Biochemist: The target is a flavodoxin domain-containing protein from Lactococcus lactis, with this sequence: MRTLIAYAGKTGNTAKCARKLAIHLNQVTLVDLNAEVVNPKDFDAVIVASPVYSHKFERSVGSFLKKYQEILQTKPFAAFVTMVEYDSFTKVIKKEIAEPLRKKAVAIANFGGEVNNSTPFN

The starting nanobody, numbered sequentially, is: QVQLAESGGGLVQAGGSLRLSCAASGRGVRLMLMGWFRQAPGKERDFVAGITISSGSTYYADSVKGRFTITRDNYKNTLYLQMDSLKPEDTAVYYCKGLVENYRTGRDFVVWGQGTLVTVSS

Predicted structure:
């Protein structure tokens, strides 16, 4: 299963978490959406990740979700954020991920400053 | 360009031990994470163990916890997998995996070794 991890900010906590998740995955491609374009059509499963500041995803991640909403709904989908304001997690997710995609997601999590060892597609 | 070379596979009786080695070589990249995967006949390649290079944090599949130990020798740039209390179900081709960053472009990519066969007889 070819998995895309599309994230923002290769020098931040989100990238560190994405890399740690990648160690557990057989076939994985990591893309920093601030630096590269990628079409999720080319993958079997998609993980999207963003830091959250001021209750918003990075622009590149938000744009990716909007542009590819239809394709993402046809595939196993997961998301994570790195945010310190834990109480706002549900509100941010409802705002930034459209309901059809949010309801179909295998997992949506906040890693804060810590990497979770679980993988969404094991 | 990075290359991974596994060694140390072989035939061993159940309850026995083996130590696998993975030598990493190459230029122009930074090694971020390393790990071991295995592929039994007719199955997908599954995660076994992983280690982060910067922190030394280790991760293990539940099936090998307490029996396998992943370590790394920084001087030799070599990853090890100590496999104790081997069982017939551990029979597989074992692959070394690296997550690397090209330090010119900042892009992350995965590299695989060629594999080393481990056979555990009952």

Structural biologist: Every structure and outcome here is computed, and none rests on a measurement.

Biochemist: What happens with Y59W and E101N in the binder?

Structural biologist: Y59, in CDR2, rests against the target's H24 and N117, while E101, in CDR3, has no lasting contact. The pair is predicted to be very damaging. The mutant has no reliable placement on the target, so any explanation is tentative, but tryptophan may be too bulky beside H24.

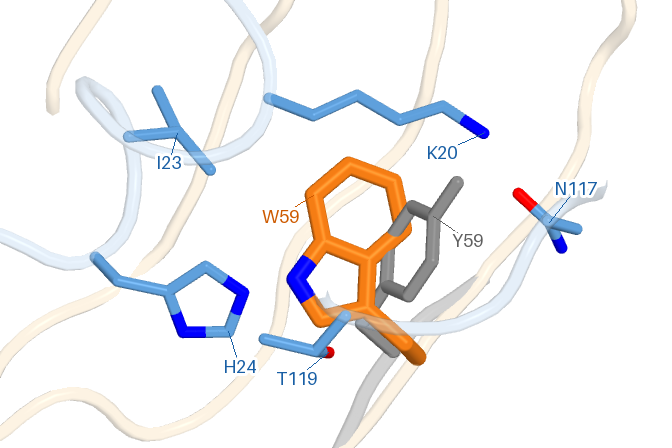
Y59W near target H24 and N117, with the old side chain gray, the new one orange and target residues blue. Dashes in these pictures mark polar contacts in a single prediction; the discussion ignores those that don't recur across predictions.

Biochemist: And G50M with R107K?

Structural biologist: G50 in CDR2 grazes I23 on the target's helix, and R107 in CDR3 forms a salt bridge with target E36. Predicted affinity decreases sharply, and the binding mode becomes uncertain. Methionine may crowd the helix, or lysine may be a poor substitute for arginine's broad, flat charged group.

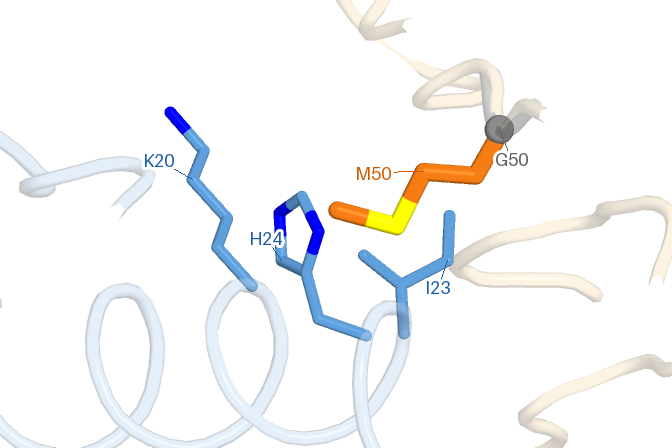
G50M, overlaid on the lead's pose, near target I23 and H24.

Biochemist: What about Y59N and E101Y?

Structural biologist: These replace the ring against target H24 and the unengaged glutamate. They are expected to hurt badly, with no dependable pose emerging. Asparagine would cover less of the histidine, though the new tyrosine could also be responsible.

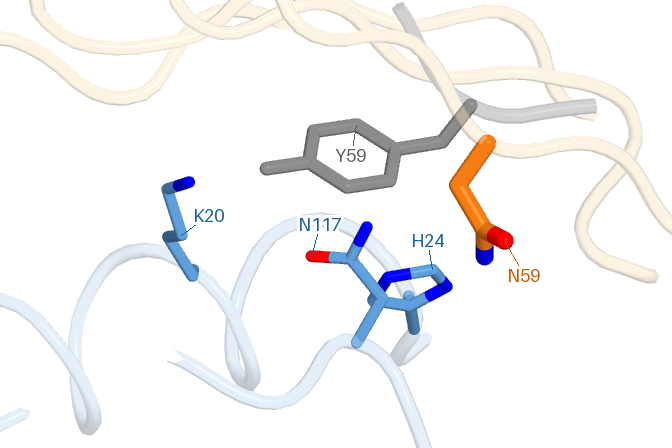
Y59N near target K20, H24 and N117.

Biochemist: How do G50D and Y59H fare?

Structural biologist: The glycine skims target I23 and the tyrosine meets H24 and N117. This mutant is computed to be unfavorable, and its contacts are unresolved. Histidine keeps a ring, but aspartate may put a charge beside hydrophobic I23, where shedding water is costly.

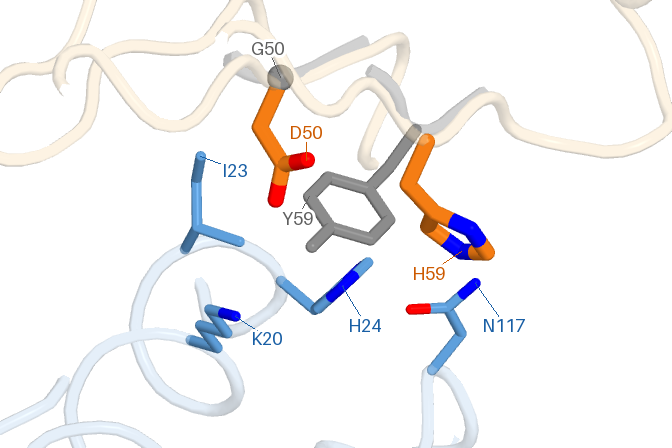
G50D and Y59H, overlaid on the lead's pose, near target I23 and H24.

Biochemist: Suppose CDR3 takes E101Q and D108M.

Structural biologist: E101 has no steady partner, but D108 makes a salt bridge with target R19. The mutations are predicted to weaken binding greatly. No trustworthy complex results, and losing the charge opposite R19 is a plausible cause.

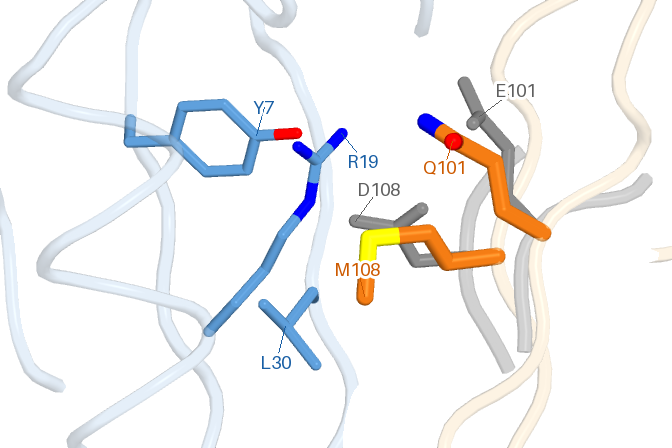
D108M and E101Q, overlaid on the lead's pose, with target Y7, R19 and L30.

Biochemist: What do I51T and L99D do?

Structural biologist: I51 in CDR2 brushes target I23, and L99 in CDR3 lies against R19. They are predicted to be severely damaging, leaving the nanobody's position in doubt. Aspartate might seem a match for arginine, but leucine may be covering the nonpolar part of that side chain. Threonine could also disturb CDR2.

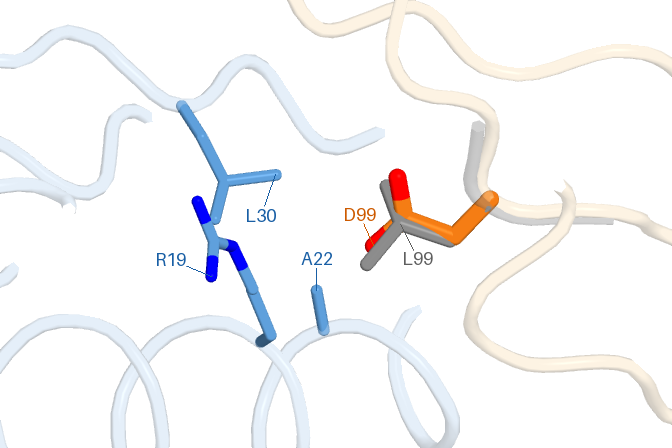
L99D, overlaid on the lead's pose, near target R19, A22 and L30.

Biochemist: And Y59Q together with K97S?

Structural biologist: Y59 covers target H24, while K97, at the base of CDR3, hydrogen bonds to the backbone of target A22 and L25. Predicted affinity decreases steeply, and no pose is convincing. Lysine suits the exposed carbonyls at a helix end, which serine is probably too short to reach, though the tyrosine is lost too.

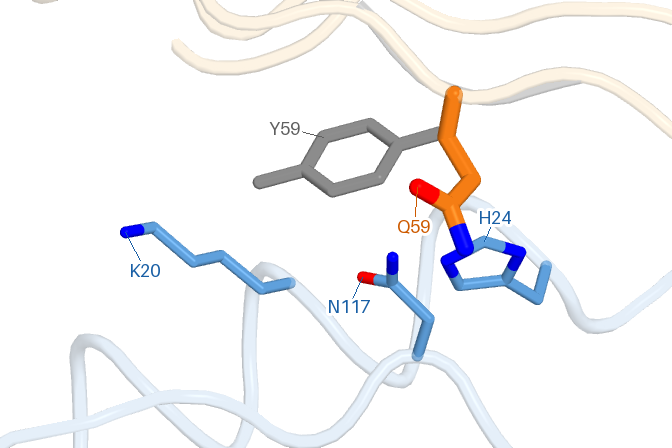
Y59Q, overlaid on the lead's pose, near target K20, H24 and N117.

Biochemist: What if Y59H comes with L33Y?

Structural biologist: L33 in CDR1 touches target R19 and I23, along the helix from Y59's partner H24. The combination is expected to hurt. Its placement is unreliable, so crowding of the helix by the new tyrosine is only a guess.

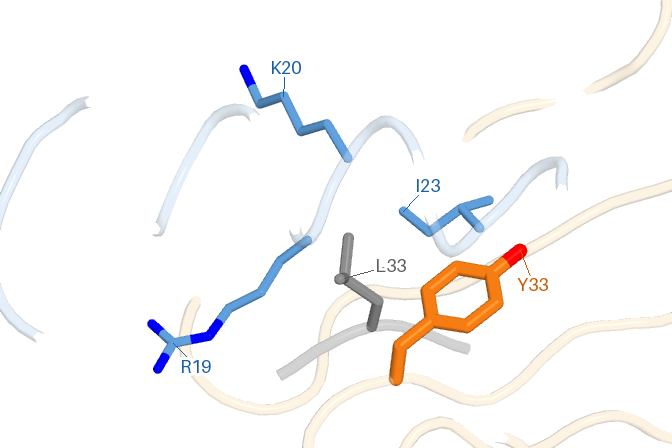
L33Y near target R19, K20 and I23.

Biochemist: How about pairing Y59W with R107K?

Structural biologist: That alters the contacts with target H24 and N117 and the salt bridge to E36. It is computed to be unfavorable, though less so than either mutation's earlier pairing, and no firm geometry explains the difference. The starting design remains the current lead.

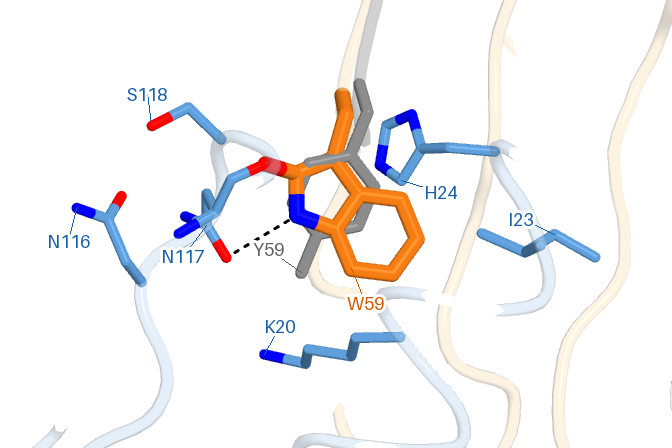
Y59W near target H24, N116 and N117.

Biochemist: What comes of D108E and V110T?

Structural biologist: D108 pairs with target R19, and V110, also in CDR3, only grazes V28 on a target strand. These mutations are predicted to strengthen binding greatly, and the mutant becomes the current lead. The pose shifts. E108 bridges to both K10 and R19, lies against L30 and makes a backbone hydrogen bond with it. T110 touches A22 and hydrogen bonds to V28's backbone through its own backbone and its side chain. Binder L33 also trades R19 for P120 and F121.

Glutamate's extra reach and threonine's hydroxyl probably help CDR3 settle along the strand, though neither can be credited alone.

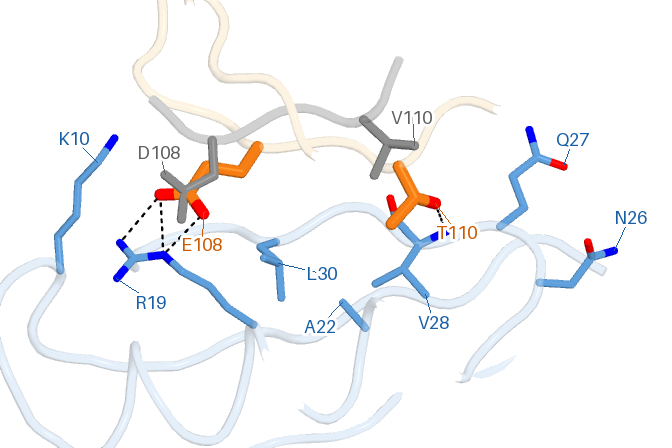
D108E and V110T with target K10, R19, V28 and L30.

Biochemist: On that lead, what about T105A and R107L?

Structural biologist: T105 in CDR3 skims target E36, while R107 now lies across T29 and V31 and keeps its salt bridge to E36. The pair is expected to hurt severely, and the pose is no longer dependable. Leucine could supply nonpolar contact but cannot pair with E36, which may be the main loss.

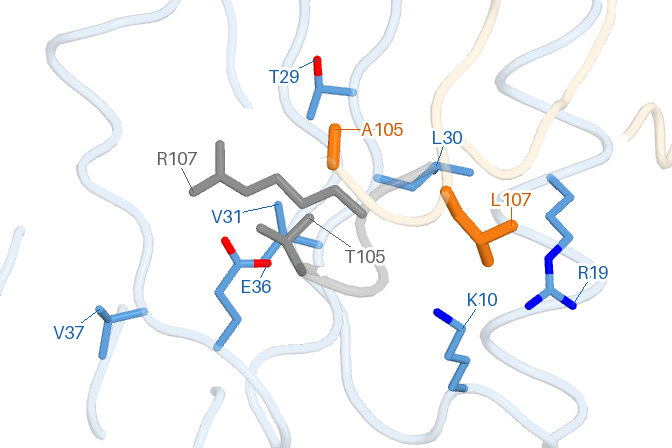
R107L and T105A, overlaid on the lead's pose, near target T29, V31 and E36.

Biochemist: And L33S with T52I?

Structural biologist: L33 contacts target I23, P120 and F121, and T52 in CDR2 just reaches P120. Predicted affinity increases substantially, so this is now the current lead, retaining E108 and T110. S33 and I52 both sit against I23. Contacts with the target's tail fall away, and framework F37 leaves I23 for H24, L25 and N26. A smaller residue at 33 may let the helix seat better while isoleucine gives I23 a hydrophobic partner, but their shares are unknown.

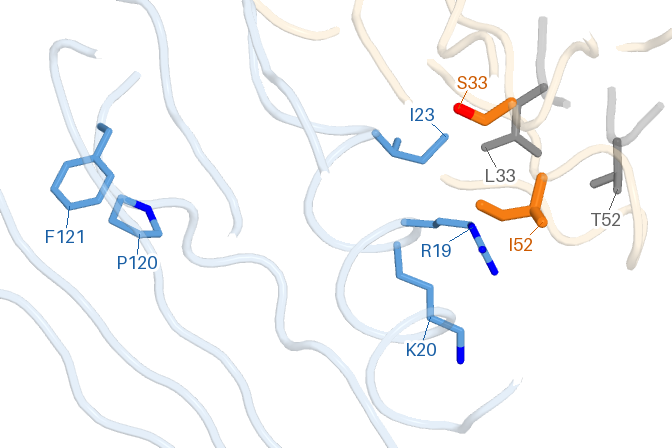
L33S and T52I with target I23, P120 and F121.

Biochemist: What is the effect of T105W and T110P?

Structural biologist: T105 is marginal at target E36, whereas T110 rests on Q27 and hydrogen bonds to V28. The mutant is predicted to be damaging, so the lead stands. W105 remains marginal, and P110 only brushes N26 and V28. Binder G106 gains a backbone bond to D32 but loses one to K10, and L99 leaves L30. Proline has neither a backbone NH nor a hydroxyl, which likely explains the missing V28 bonds.

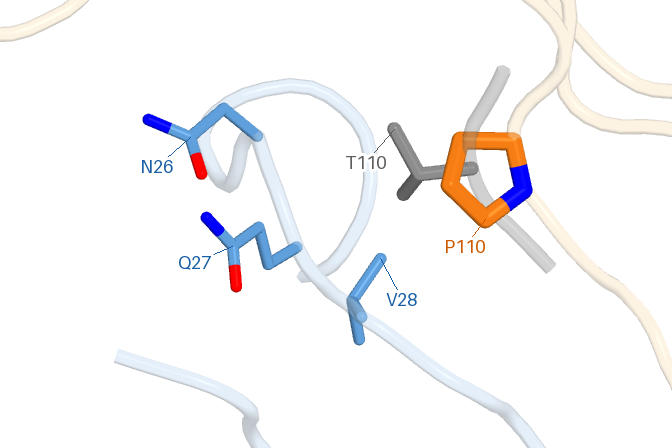
T110P near target N26, Q27 and V28.

Biochemist: How do S33G and F109A compare?

Structural biologist: S33 touches target I23, and F109 in CDR3 lightly meets V28 and T29. The mutations are predicted to be tolerated, with essentially no change, and are not carried forward. G33 only grazes I23, and A109 keeps the same faint contacts. Neither the serine hydroxyl nor the phenyl ring appears essential.

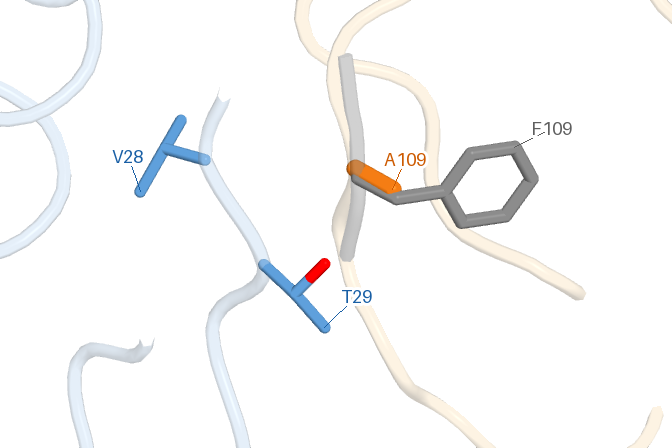
F109A near target V28 and T29.

Biochemist: What about E108M with T110P?

Structural biologist: E108 holds target K10, R19 and L30, and T110 holds Q27 and V28. Predicted affinity decreases. M108 preserves the contact with R19 and L30, including the backbone bond, but the salt bridges vanish, as do the V28 bonds. Methionine seems to reproduce glutamate's shape, yet since proline appeared in another unfavorable mutant, the cost of losing the charge is unclear.

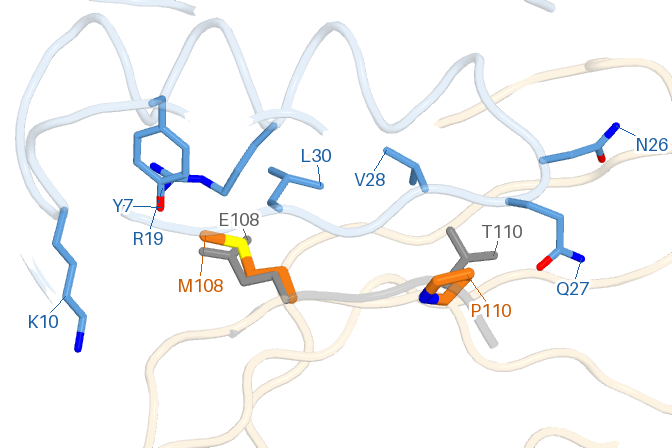
E108M and T110P with target K10, R19, V28 and L30.

Biochemist: And F109Y with T110L?

Structural biologist: F109 skims target V28 and T29, next to T110's hydrogen bonds with V28. This pair is computed to be strongly unfavorable. Y109 has no lasting contact, and L110 lies against Q27 and V28 without those bonds. Binder L99 loses L30, and framework W112 loses its hydrogen bond to Q27. A larger nonpolar residue probably displaces CDR3 from the strand, although tyrosine may contribute.

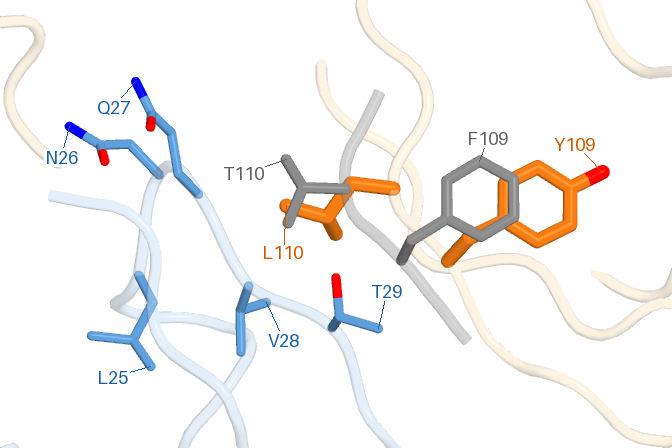
T110L and F109Y near target Q27, V28 and T29.

Biochemist: What happens with I52F and E108P?

Structural biologist: I52 sits against target I23, and E108 supplies salt bridges and the backbone bond to L30. The mutations are predicted to weaken binding drastically, with no credible pose. Proline removes both the charge and the backbone NH, and phenylalanine may be too large beside I23.

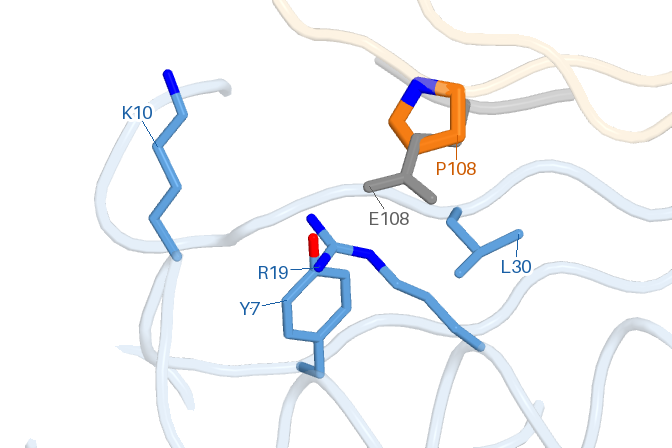
E108P near target K10, R19 and L30.

Biochemist: Which design is best overall?

Structural biologist: The one carrying L33S, T52I, D108E and V110T. It has a confidently modelled interface and is predicted to bind far better than the start. Its sequence is: QVQLAESGGGLVQAGGSLRLSCAASGRGVRLMSMGWFRQAPGKERDFVAGIIISSGSTYYADSVKGRFTITRDNYKNTLYLQMDSLKPEDTAVYYCKGLVENYRTGREFTVWGQGTLVTVSS

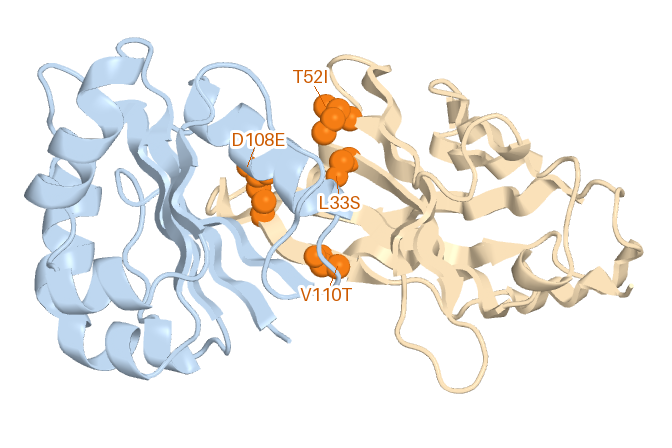
The final complex, with the target pale blue, the binder pale orange and side chains that differ from the start as orange spheres.

Biochemist: So what does this target want from a binder?

Structural biologist: The predictions favor a CDR3 running along the target's strand from Q27 to V31, with backbone hydrogen bonds from binder positions 108 and 110. They favor a small hydroxyl-bearing side chain at 110 for V28, a long acidic one at 108 for K10 and R19, and arginine at 107 for E36. In this pose, binder E101 also pairs with K10, and L99 covers L30.

At the target's helix, they favor a small residue at 33 and hydrophobic contact around I23 from binder F47, I52 and Y59. K97 serves the backbone at the helix end, while framework F37, R45 and W112 gather around target N26. Position 109 can shrink to alanine.

The modelled liabilities are proline at 108 or 110, leucine at 110, loss of charge at 97, 107 or 108, aspartate at 99, bulk at 33, 50 or 52, and replacement of Y59. All these mutations came in pairs, so each individual preference remains an inference.